Engineer: The target is a GIY-YIG nuclease family protein from an unclassified Streptomyces, possibly one domain of it, and the binder is an antibody Fv.

Target sequence: MTDDGRTALYRLFDEEGRLLYVGVTSNPSKRWSFHKRKKAWWPLVRIREIEWYLSRTEALTMEAQEIATKRPLHNADRGWQYLLRPEVVVSSSGFVPPTRGTTKLPVPSRRDLQELEQAVQTVQEQRSSGSSAAPHVELPARDERIETRRAFGLAQEKISSVFGVTTLRFSWWELGHKEPSGWDRLAYVRALEAMARVVERRMASDS

Starting design: VH: EVQLVESGGNLVQPGGSLRLSCEVSGFTISKYPMSWVRQAPGQGLEWLSIIDDGGDPYYAESVKDRFTISRPDSKNTLYLQMNSLRAEDTGTYFCARPGYIGGTFTYVWGQGTTVTVSS VL: DIQMTQSPSSLSASVGDRVTITCQASQDILNKLNWYQQKPGKAPKLLIYGASNLQTGVSSKFSGSGSGTHFTLTISSLQPEDIATYYCQQYYTPQSSFGGGTKVEIK

A model of the two together, with the target as the first chain:
Amino acid sequence: MTDDGRTALYRLFDEEGRLLYVGVTSNPSKRWSFHKRKKAWWPLVRIREIEWYLSRTEALTMEAQEIATKRPLHNADRGWQYLLRPEVVVSSSGFVPPTRGTTKLPVPSRRDLQELEQAVQTVQEQRSSGSSAAPHVELPARDERIETRRAFGLAQEKISSVFGVTTLRFSWWELGHKEPSGWDRLAYVRALEAMARVVERRMASDS
Amino acid sequence: EVQLVESGGNLVQPGGSLRLSCEVSGFTISKYPMSWVRQAPGQGLEWLSIIDDGGDPYYAESVKDRFTISRPDSKNTLYLQMNSLRAEDTGTYFCARPGYIGGTFTYVWGQGTTVTVSS
Amino acid sequence: DIQMTQSPSSLSASVGDRVTITCQASQDILNKLNWYQQKPGKAPKLLIYGASNLQTGVSSKFSGSGSGTHFTLTISSLQPEDIATYYCQQYYTPQSSFGGGTKVEIK
Repeated sequence: MTDDGRTALYRLFDEEGRLLYVGVTSNPSKRWSFHKRKKAWWPLVRIREIEWYLSRTEALTMEAQEIATKRPLHNADRGWQYLLRPEVVVSSSGFVPPTRGTTKLPVPSRRDLQELEQAVQTVQEQRSSGSSAAPHVELPARDERIETRRAFGLAQEKISSVFGVTTLRFSWWELGHKEPSGWDRLAYVRALEAMARVVERRMASDS
Repeated sequence: EVQLVESGGNLVQPGGSLRLSCEVSGFTISKYPMSWVRQAPGQGLEWLSIIDDGGDPYYAESVKDRFTISRPDSKNTLYLQMNSLRAEDTGTYFCARPGYIGGTFTYVWGQGTTVTVSS
Repeated sequence: DIQMTQSPSSLSASVGDRVTITCQASQDILNKLNWYQQKPGKAPKLLIYGASNLQTGVSSKFSGSGSGTHFTLTISSLQPEDIATYYCQQYYTPQSSFGGGTKVEIK
């Protein structure tokens, strides 16, 4: 009701505080749904900063200024390639993304990878012991699975080898085009749990 | 050396059946996705089917009730069983191995085998 | 099934020209798109995977861009050896599909 005359300037950052996108909207929730459907980079968003303006003209002026000075990675939507570029992280003065002088893309440590691999190995050992069906487990939502893997810092190619499946097959699992069943489903859920634990510990350490 | 060699292409009448084979060397077929693609004379590529590394088959709508992809455990060979053949099934049939290996997407193609459906 | 529409269906350009071919998907396919080159009588050859990644052994004159529903293949300086038909392919779903192809010729 009170948003009829107001326009939000919003800033989207990845986990390392890199500025992915700047935009304006009178309805952030609707705008998030649009980006989720249309933008391949949406799964990288970790921090959403919103600053409300009473005037759309003022919000647009600030948007243009931030795009020109801070060079968000995706405002021209130059595509998927931004993941290959080491980018300078620039944050606005509004809601502040977490920056502590060590902001960069997550890379799992050897111990992090071992924890993931052990979770999957434990399921494979259960499978090999032979006489029971896999217990049923609920598969987390598509976006949660994507977010967890990216926050852990592992590309689809790398995680697929942990499961012993091809990248194409893992991609179809993650995107919801094919659900794993039985022991594969259990392994995937246990892997997601392990990755989430690692991500949570990293965030706790950073605070 | 990775090689894919198709065979079994032939002249058949409409309504007939044909089985194509793709013998692989240089890798274990059951560890990779394998695909069939066809090309009518003078026309573009048409994806037909894939069997994934878990053994699950998938088909283009144009063939899903007539064609069956398989790779029996005892052979390093991919098959395409084609039933209820039609004139529009005429073309060159390629087998292929799509997918990522060592962080690089690879796509290995066979030379193709020719199927002609005419009365 | 996801429809892939290529434009143009054919083009003719001079040696040294920059050539751009487009591919449009009927729905969002993220970056799950490959580009292929096919010369007459030959099997296709992969050029670009994942919309923008150059396949090993492929000349850097080829580049790909785009995500979502709109994709481009660029040949930075067209040469006689680039005369071929070019195809896009989505692999977003298990049911894959190719574009109709773009035939590239030299004037």

How does the antibody sit?

Analyst: Heavy Pro33 and Asp53 meet target Thr166, heavy Asp56 forms a salt bridge with target Lys178, and heavy Tyr100 lies against target Glu157 and Thr167. CDR-L3 covers target Leu168, Trp172, Leu175 and His177. Numbering is sequential along each chain. All structures and outcomes here are computed predictions, not measurements.

Engineer: What happens with heavy Tyr58 to Asp and heavy Ile101 to Glu?

Analyst: Predicted affinity rises, and both substitutions are kept. In CDR-H2, heavy Tyr58 only grazes target Trp172 and Lys178, whereas Asp forms a salt bridge with that lysine. The pose shifts, and heavy Asp52 pairs with it too. Heavy 101 has no stable contact before or after, so charge pairing is the likelier explanation, though neither substitution is isolated.

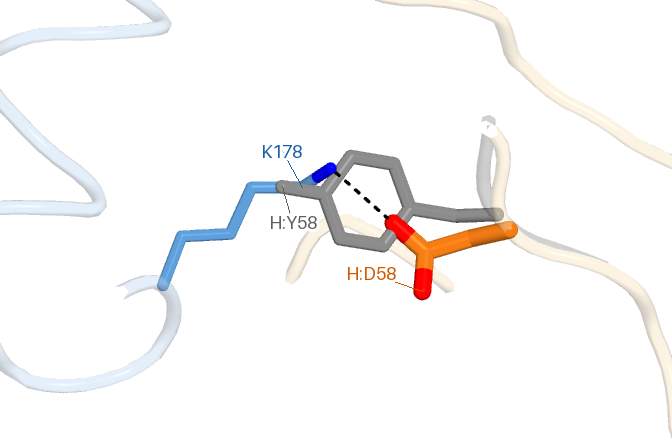
Heavy Tyr58 to Asp beside target Lys178, with the old side chain gray, the new one orange and the target blue. Each close-up shows one of several predicted models, with close polar atoms joined by dashes; the text goes by what most predictions agree on, which may be fewer bonds.

Engineer: And heavy Asp52 to Trp and Asp58 to Tyr, with light Ser52 to Gln and Pro94 to Val?

Analyst: This candidate scores far below the best design so far and is dropped. It cannot be placed reliably, so only the old contacts offer clues. Both heavy aspartates pair with target Lys178, and light Pro94 rests against target Trp172, His177 and Lys178. Disturbing them together may undermine that patch.

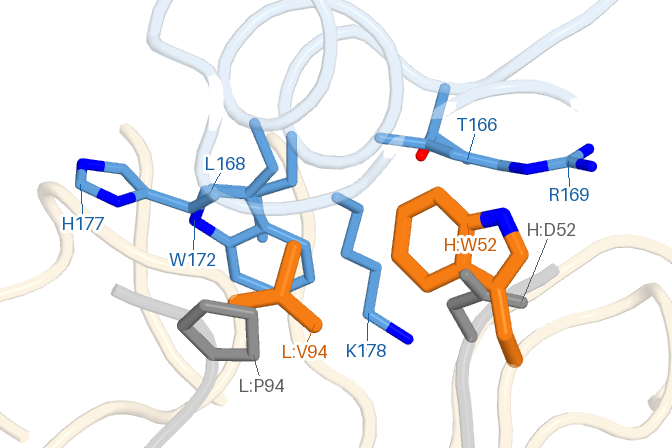
Heavy Asp52 to Trp and light Pro94 to Val, overlaid on the earlier pose near target Arg169, Trp172 and Lys178.

Engineer: What about heavy Asp56 to Asn, heavy Gly99 to Asn and light Lys32 to Leu?

Analyst: Predicted affinity falls sharply, so none is kept. Asn lacks the charge behind heavy Asp56's salt bridge to target Lys178, and a side chain at heavy 99 could crowd CDR-H3 near target Leu168. Light Lys32 has only glancing contacts to lose. With no dependable pose, the cause stays uncertain.

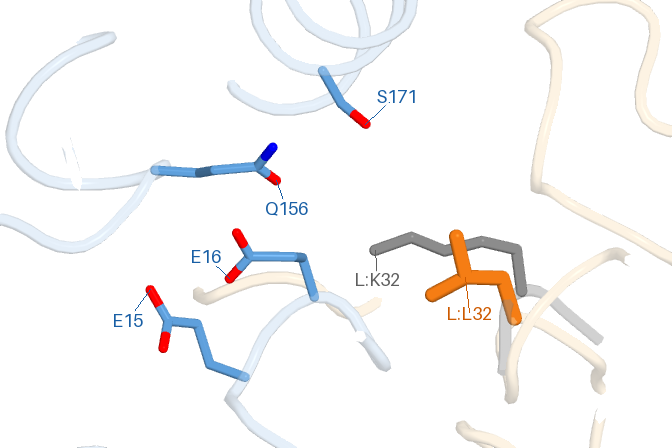
Light Lys32 to Leu, overlaid on the earlier pose near target Glu15, Glu16, Gln156 and Ser171.

Engineer: How does light Asn31 to Asp fare alone?

Analyst: Predicted affinity is essentially unchanged, and Asn stays. This CDR-L1 position loses its contact with target Gly17, and light Ser67 leaves target Phe13 as the pose shifts. Those contacts appear to contribute little.

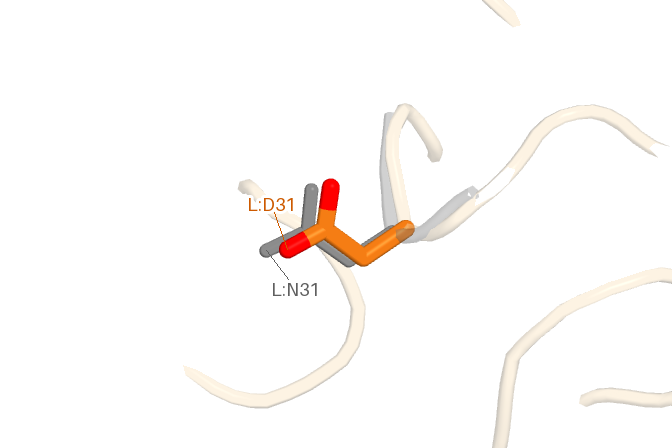
Light Asn31 to Asp, with no target residue close enough to draw.

Engineer: What comes of heavy Asp52 to Ser with light Tyr91 to Phe and Tyr92 to Arg?

Analyst: The set is computed to be strongly unfavorable and is discarded. No reliable pose emerges. Ser gives up heavy Asp52's salt bridges to target Arg169 and Lys178. In CDR-L3, both tyrosines hydrogen-bond to target Trp172 through their backbones, and light Tyr92 also lies against target Leu175 and His177, where a flexible cation may replace a ring poorly.

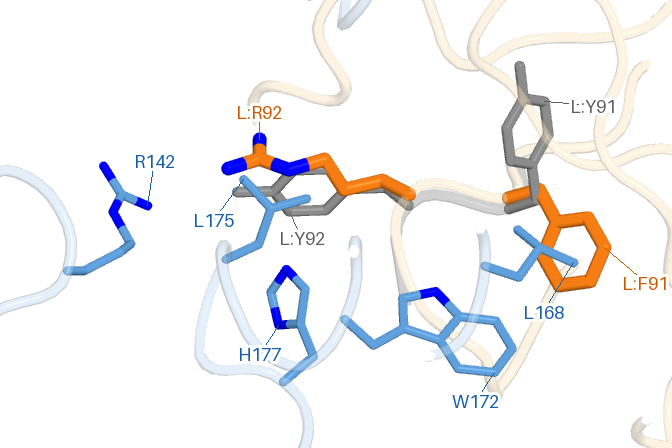
Light Tyr92 to Arg and Tyr91 to Phe, overlaid on the earlier pose near target Arg142, Trp172, Leu175 and His177.

Engineer: And heavy Gly54 to Tyr?

Analyst: Predicted affinity increases, making this the best design so far. The CDR-H2 glycine hardly reaches target Arg169, while Tyr lies against it, plausibly because a broad ring suits arginine's long chain and flat charged end. Nearby, heavy Pro33 trades target Thr166 for Leu168 and Trp172, and heavy Asp53 loses a hydrogen bond to the target backbone. The gain belongs to this substitution, though rearranged neighbors may be part of how it works.

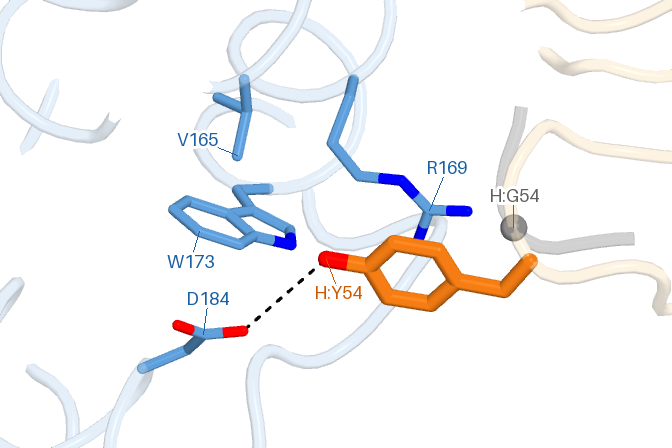
Heavy Gly54 to Tyr among target Val165, Arg169, Trp173 and Asp184.

Engineer: What about heavy Pro33 to Glu and Asp52 to His, with light Lys32 to Tyr and Tyr91 to Leu?

Analyst: Together they are expected to enhance affinity, and all are carried forward. In a shifted pose, heavy Glu33 in CDR-H1 keeps proline's contact with target Leu168 and hydrogen-bonds to target Thr166. Heavy His52 gives up aspartate's salt bridges but rests against target Trp172 and Lys178, so an acid is not essential there.

Light 32 exchanges a salt bridge with target Glu16 for contact with target Leu175, a natural partner for a ring. Light Leu91 makes a backbone hydrogen bond to target Trp172 that Tyr lacks in the preceding design. The credit cannot be divided among them.

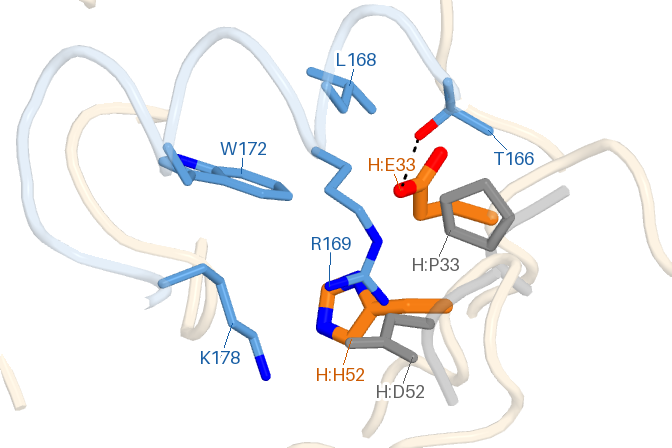
Heavy Asp52 to His and Pro33 to Glu near target Thr166, Leu168, Trp172 and Lys178.

Engineer: How about heavy Tyr54 to Asp, Gly99 to Lys and Tyr100 to Glu, plus light Tyr32 to Phe?

Analyst: Predicted affinity decreases greatly, and the candidate is set aside. It adopts a different pose. Heavy Asp54 gains a salt bridge to target Arg169 but loses tyrosine's contact with target Val165 and hydrogen bond to target Asp184. Heavy Glu100 keeps target Thr167 but leaves target Glu157, perhaps through repulsion. Heavy Lys99 only brushes target Leu168, and light Phe32 loses target Leu175. The new charge pair apparently cannot offset the rest.

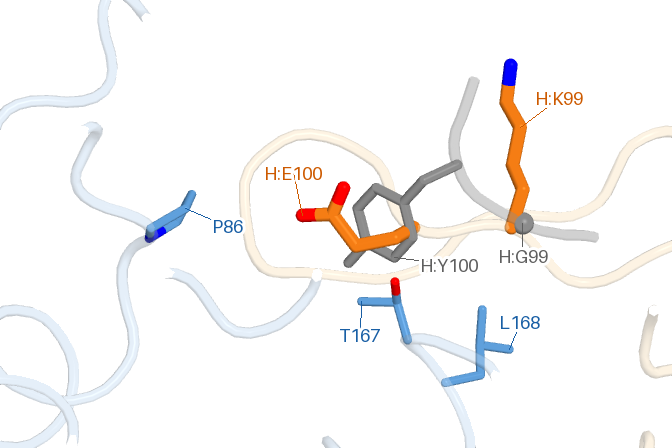
Heavy Tyr100 to Glu and Gly99 to Lys near target Pro86, Thr167 and Leu168.

Engineer: And heavy Pro98 to Met and Tyr100 to Leu, with light Tyr49 to Phe and Tyr92 to Phe?

Analyst: This scores below the best design so far and is not kept. The pose shifts, but both CDR-H3 positions retain their partners, and light 49 still has none. Light Phe92 stays against target Leu175 and His177, yet loses a hydrogen bond to target Arg142 and a backbone one to His177. The missing hydroxyl is a plausible contributor.

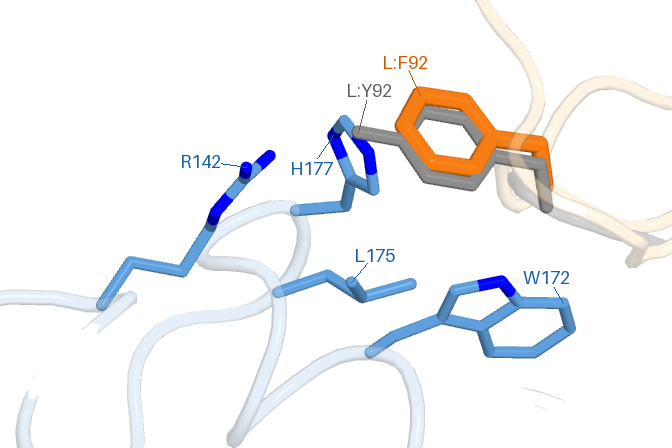
Light Tyr92 to Phe among target Arg142, Trp172, Leu175 and His177.

Engineer: What do heavy Lys31 to Asn, light Asn31 to Leu and light Pro94 to Asp do?

Analyst: They are expected to reduce affinity severely and are dropped. The complex has no trustworthy pose. Of the replaced residues, only light Pro94 is closely engaged, so I suspect the cost lies in putting a carboxylate where its rigid, nonpolar ring meets target Trp172, even with target Lys178 nearby.

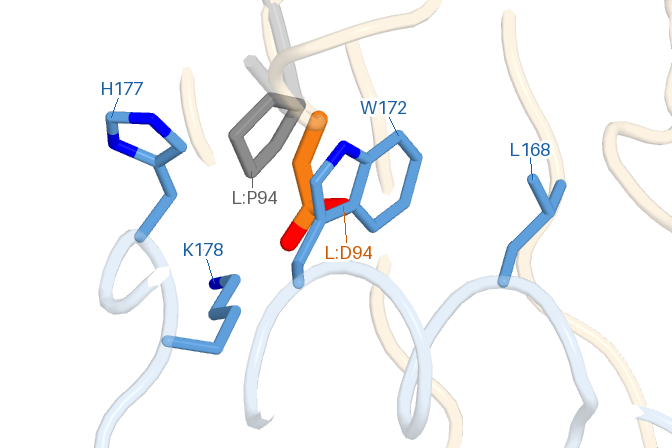
Light Pro94 to Asp, overlaid on the earlier pose near target Leu168, Trp172, His177 and Lys178.

Engineer: What about heavy Tyr32 to Asp and Pro98 to Leu, with light Leu54 to Gly and Thr93 to Arg?

Analyst: Predicted affinity falls steeply, and nothing carries forward. Beforehand, heavy Pro98 touches target Leu168 and light Thr93 touches target His177, while the other two make little or no contact. Larger side chains might crowd those sites or reshape the loops, but the new placement is too uncertain to tell.

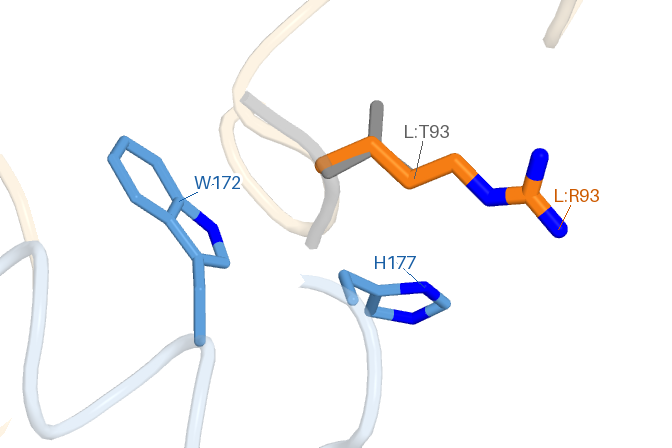
Light Thr93 to Arg, overlaid on the earlier pose beside target Trp172 and His177.

Engineer: And light Tyr49 to Leu by itself?

Analyst: It is computed to be unfavorable, so Tyr stays. Neither residue at this framework position holds a target contact, suggesting an indirect effect. As the pose shifts, some contacts form, but heavy Pro98 leaves target Leu168, heavy Gly103 loses its backbone hydrogen bond to target Glu157, and light Pro94 leaves target His177. The tyrosine may help position the loops.

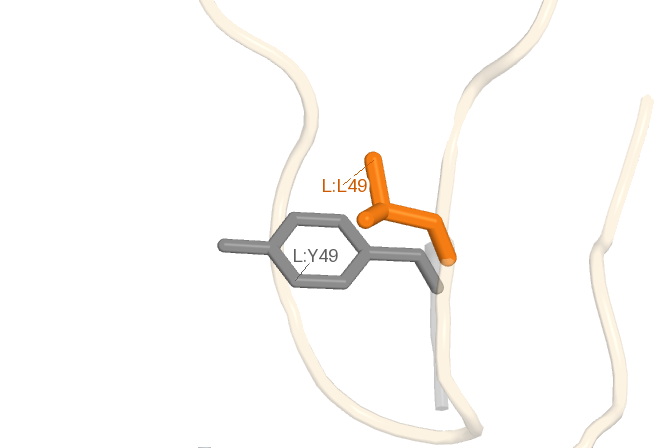
Light Tyr49 to Leu, with no target residue near enough to show.

Engineer: How do heavy Tyr54 to Asp, Asp56 to Trp and Tyr100 to Ile fare with light Pro94 to Asp?

Analyst: They score far below the best design so far, which stands. The candidate removes heavy Asp56's salt bridges to target Arg169 and Lys178, two engaged tyrosines, and the proline beside target Trp172. Any of these could matter, and there is no credible pose to distinguish them.

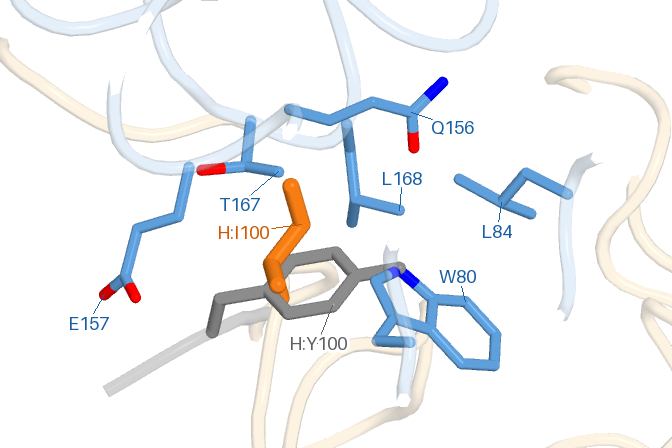
Heavy Tyr100 to Ile, overlaid on the earlier pose near target Glu157, Thr167 and Leu168.

Engineer: What about heavy Glu33 to Asp with light Tyr92 to Phe and Thr93 to Asn?

Analyst: Predicted affinity decreases sharply, so these are dropped. Although chemically modest, they leave the pose unresolved. The shorter acid may not reach target Thr166, Phe lacks the hydroxyl for target Arg142, and Asn may fit target His177 less well than Thr.

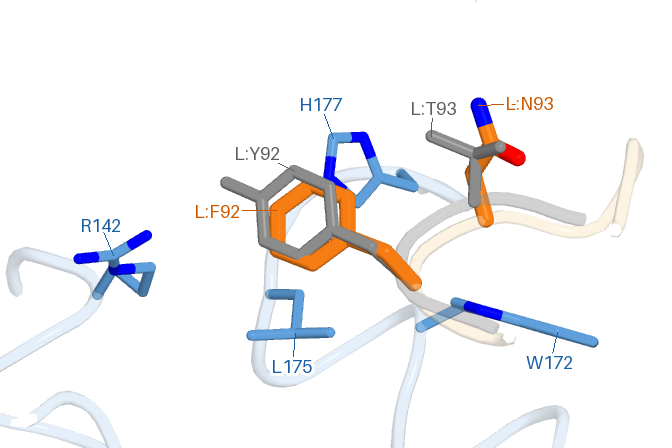
Light Tyr92 to Phe and Thr93 to Asn, overlaid on the earlier pose near target Arg142, Trp172 and His177.

Engineer: And light Asn31 to Phe with light Ser52 to Asp?

Analyst: The pair is expected to reduce affinity and is not adopted. Neither position has a stable contact beforehand. Now light Phe31 meets target Pro97, and light Asp52 skims target Arg100. However, the pose shifts and heavy Gly102 and Gly103 lose their backbone hydrogen bonds to target Glu157, which may outweigh the additions.

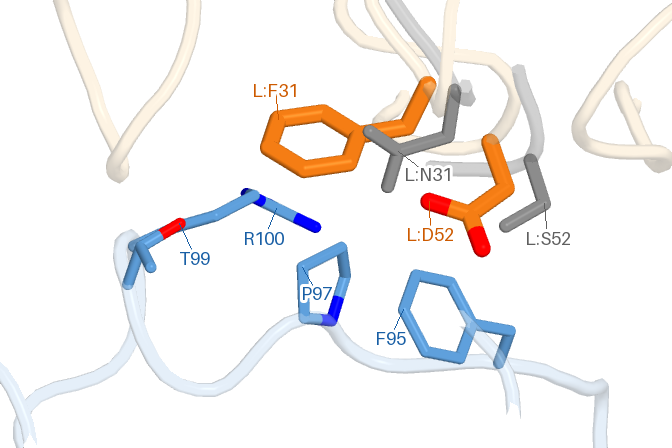
Light Asn31 to Phe and Ser52 to Asp near target Phe95, Pro97, Thr99 and Arg100.

Engineer: What happens with heavy Thr28 to Asp, heavy Pro57 to Ala and light Asn31 to Asp?

Analyst: Predicted affinity rises, and all are kept. The pose shifts, but these positions in CDR-H1, CDR-H2 and CDR-L1 have no lasting target contact before or after, so contacts do not explain the gain. Light Asn31 to Asp alone is about neutral in an earlier background, which does not settle its role here.

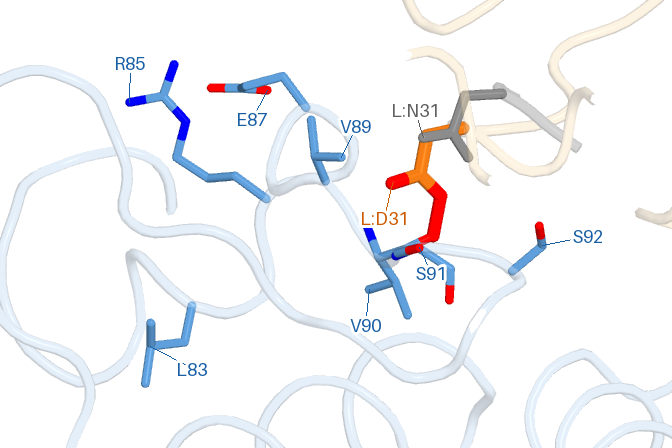
Light Asn31 to Asp near target Leu83, Arg85, Glu87 and Val89.

Engineer: Which design is best overall?

Analyst: The one just described, which scores far above the start and has a confidently predicted interface. It carries heavy Asp28, Glu33, His52, Tyr54, Ala57, Asp58 and Glu101, with light Asp31, Tyr32 and Leu91.

Final design: VH: EVQLVESGGNLVQPGGSLRLSCEVSGFDISKYEMSWVRQAPGQGLEWLSIIHDYGDADYAESVKDRFTISRPDSKNTLYLQMNSLRAEDTGTYFCARPGYEGGTFTYVWGQGTTVTVSS VL: DIQMTQSPSSLSASVGDRVTITCQASQDILDYLNWYQQKPGKAPKLLIYGASNLQTGVSSKFSGSGSGTHFTLTISSLQPEDIATYYCQQLYTPQSSFGGGTKVEIK

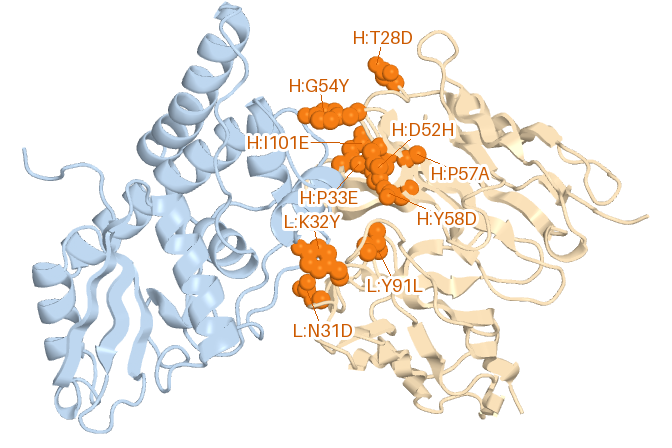
The whole final complex, with the target pale blue, the binder pale orange and side chains that differ from the start as orange spheres.

Engineer: What does this target want from a binder?

Analyst: The predictions favor acids at heavy 53, 56 and 58 facing target Arg169 and Lys178, with Tyr at heavy 54 against the arginine, the only gain traced to a single substitution. They also favor designs with heavy Glu33 reaching target Thr166 and heavy His52 beside target Trp172. In CDR-H3, heavy Pro98 and Tyr100 cover target Leu168, Thr167 and Glu157, while the loop's glycines hydrogen-bond to that glutamate.

On the light chain, the favored arrangement has Tyr32 against target Leu175, the Leu91 backbone bonded to target Trp172, Tyr92 bonded to target Arg142, and compact Thr93 and Pro94 against target His177.

The predictions disfavor sets that strip the acids from heavy 56 or 58, enlarge heavy Gly99, or replace heavy Tyr100 or light 92 to 94, though these lessons come from combined substitutions. They also caution against Leu at light 49, and against new peripheral contacts that come at the expense of CDR-H3's hydrogen bonds.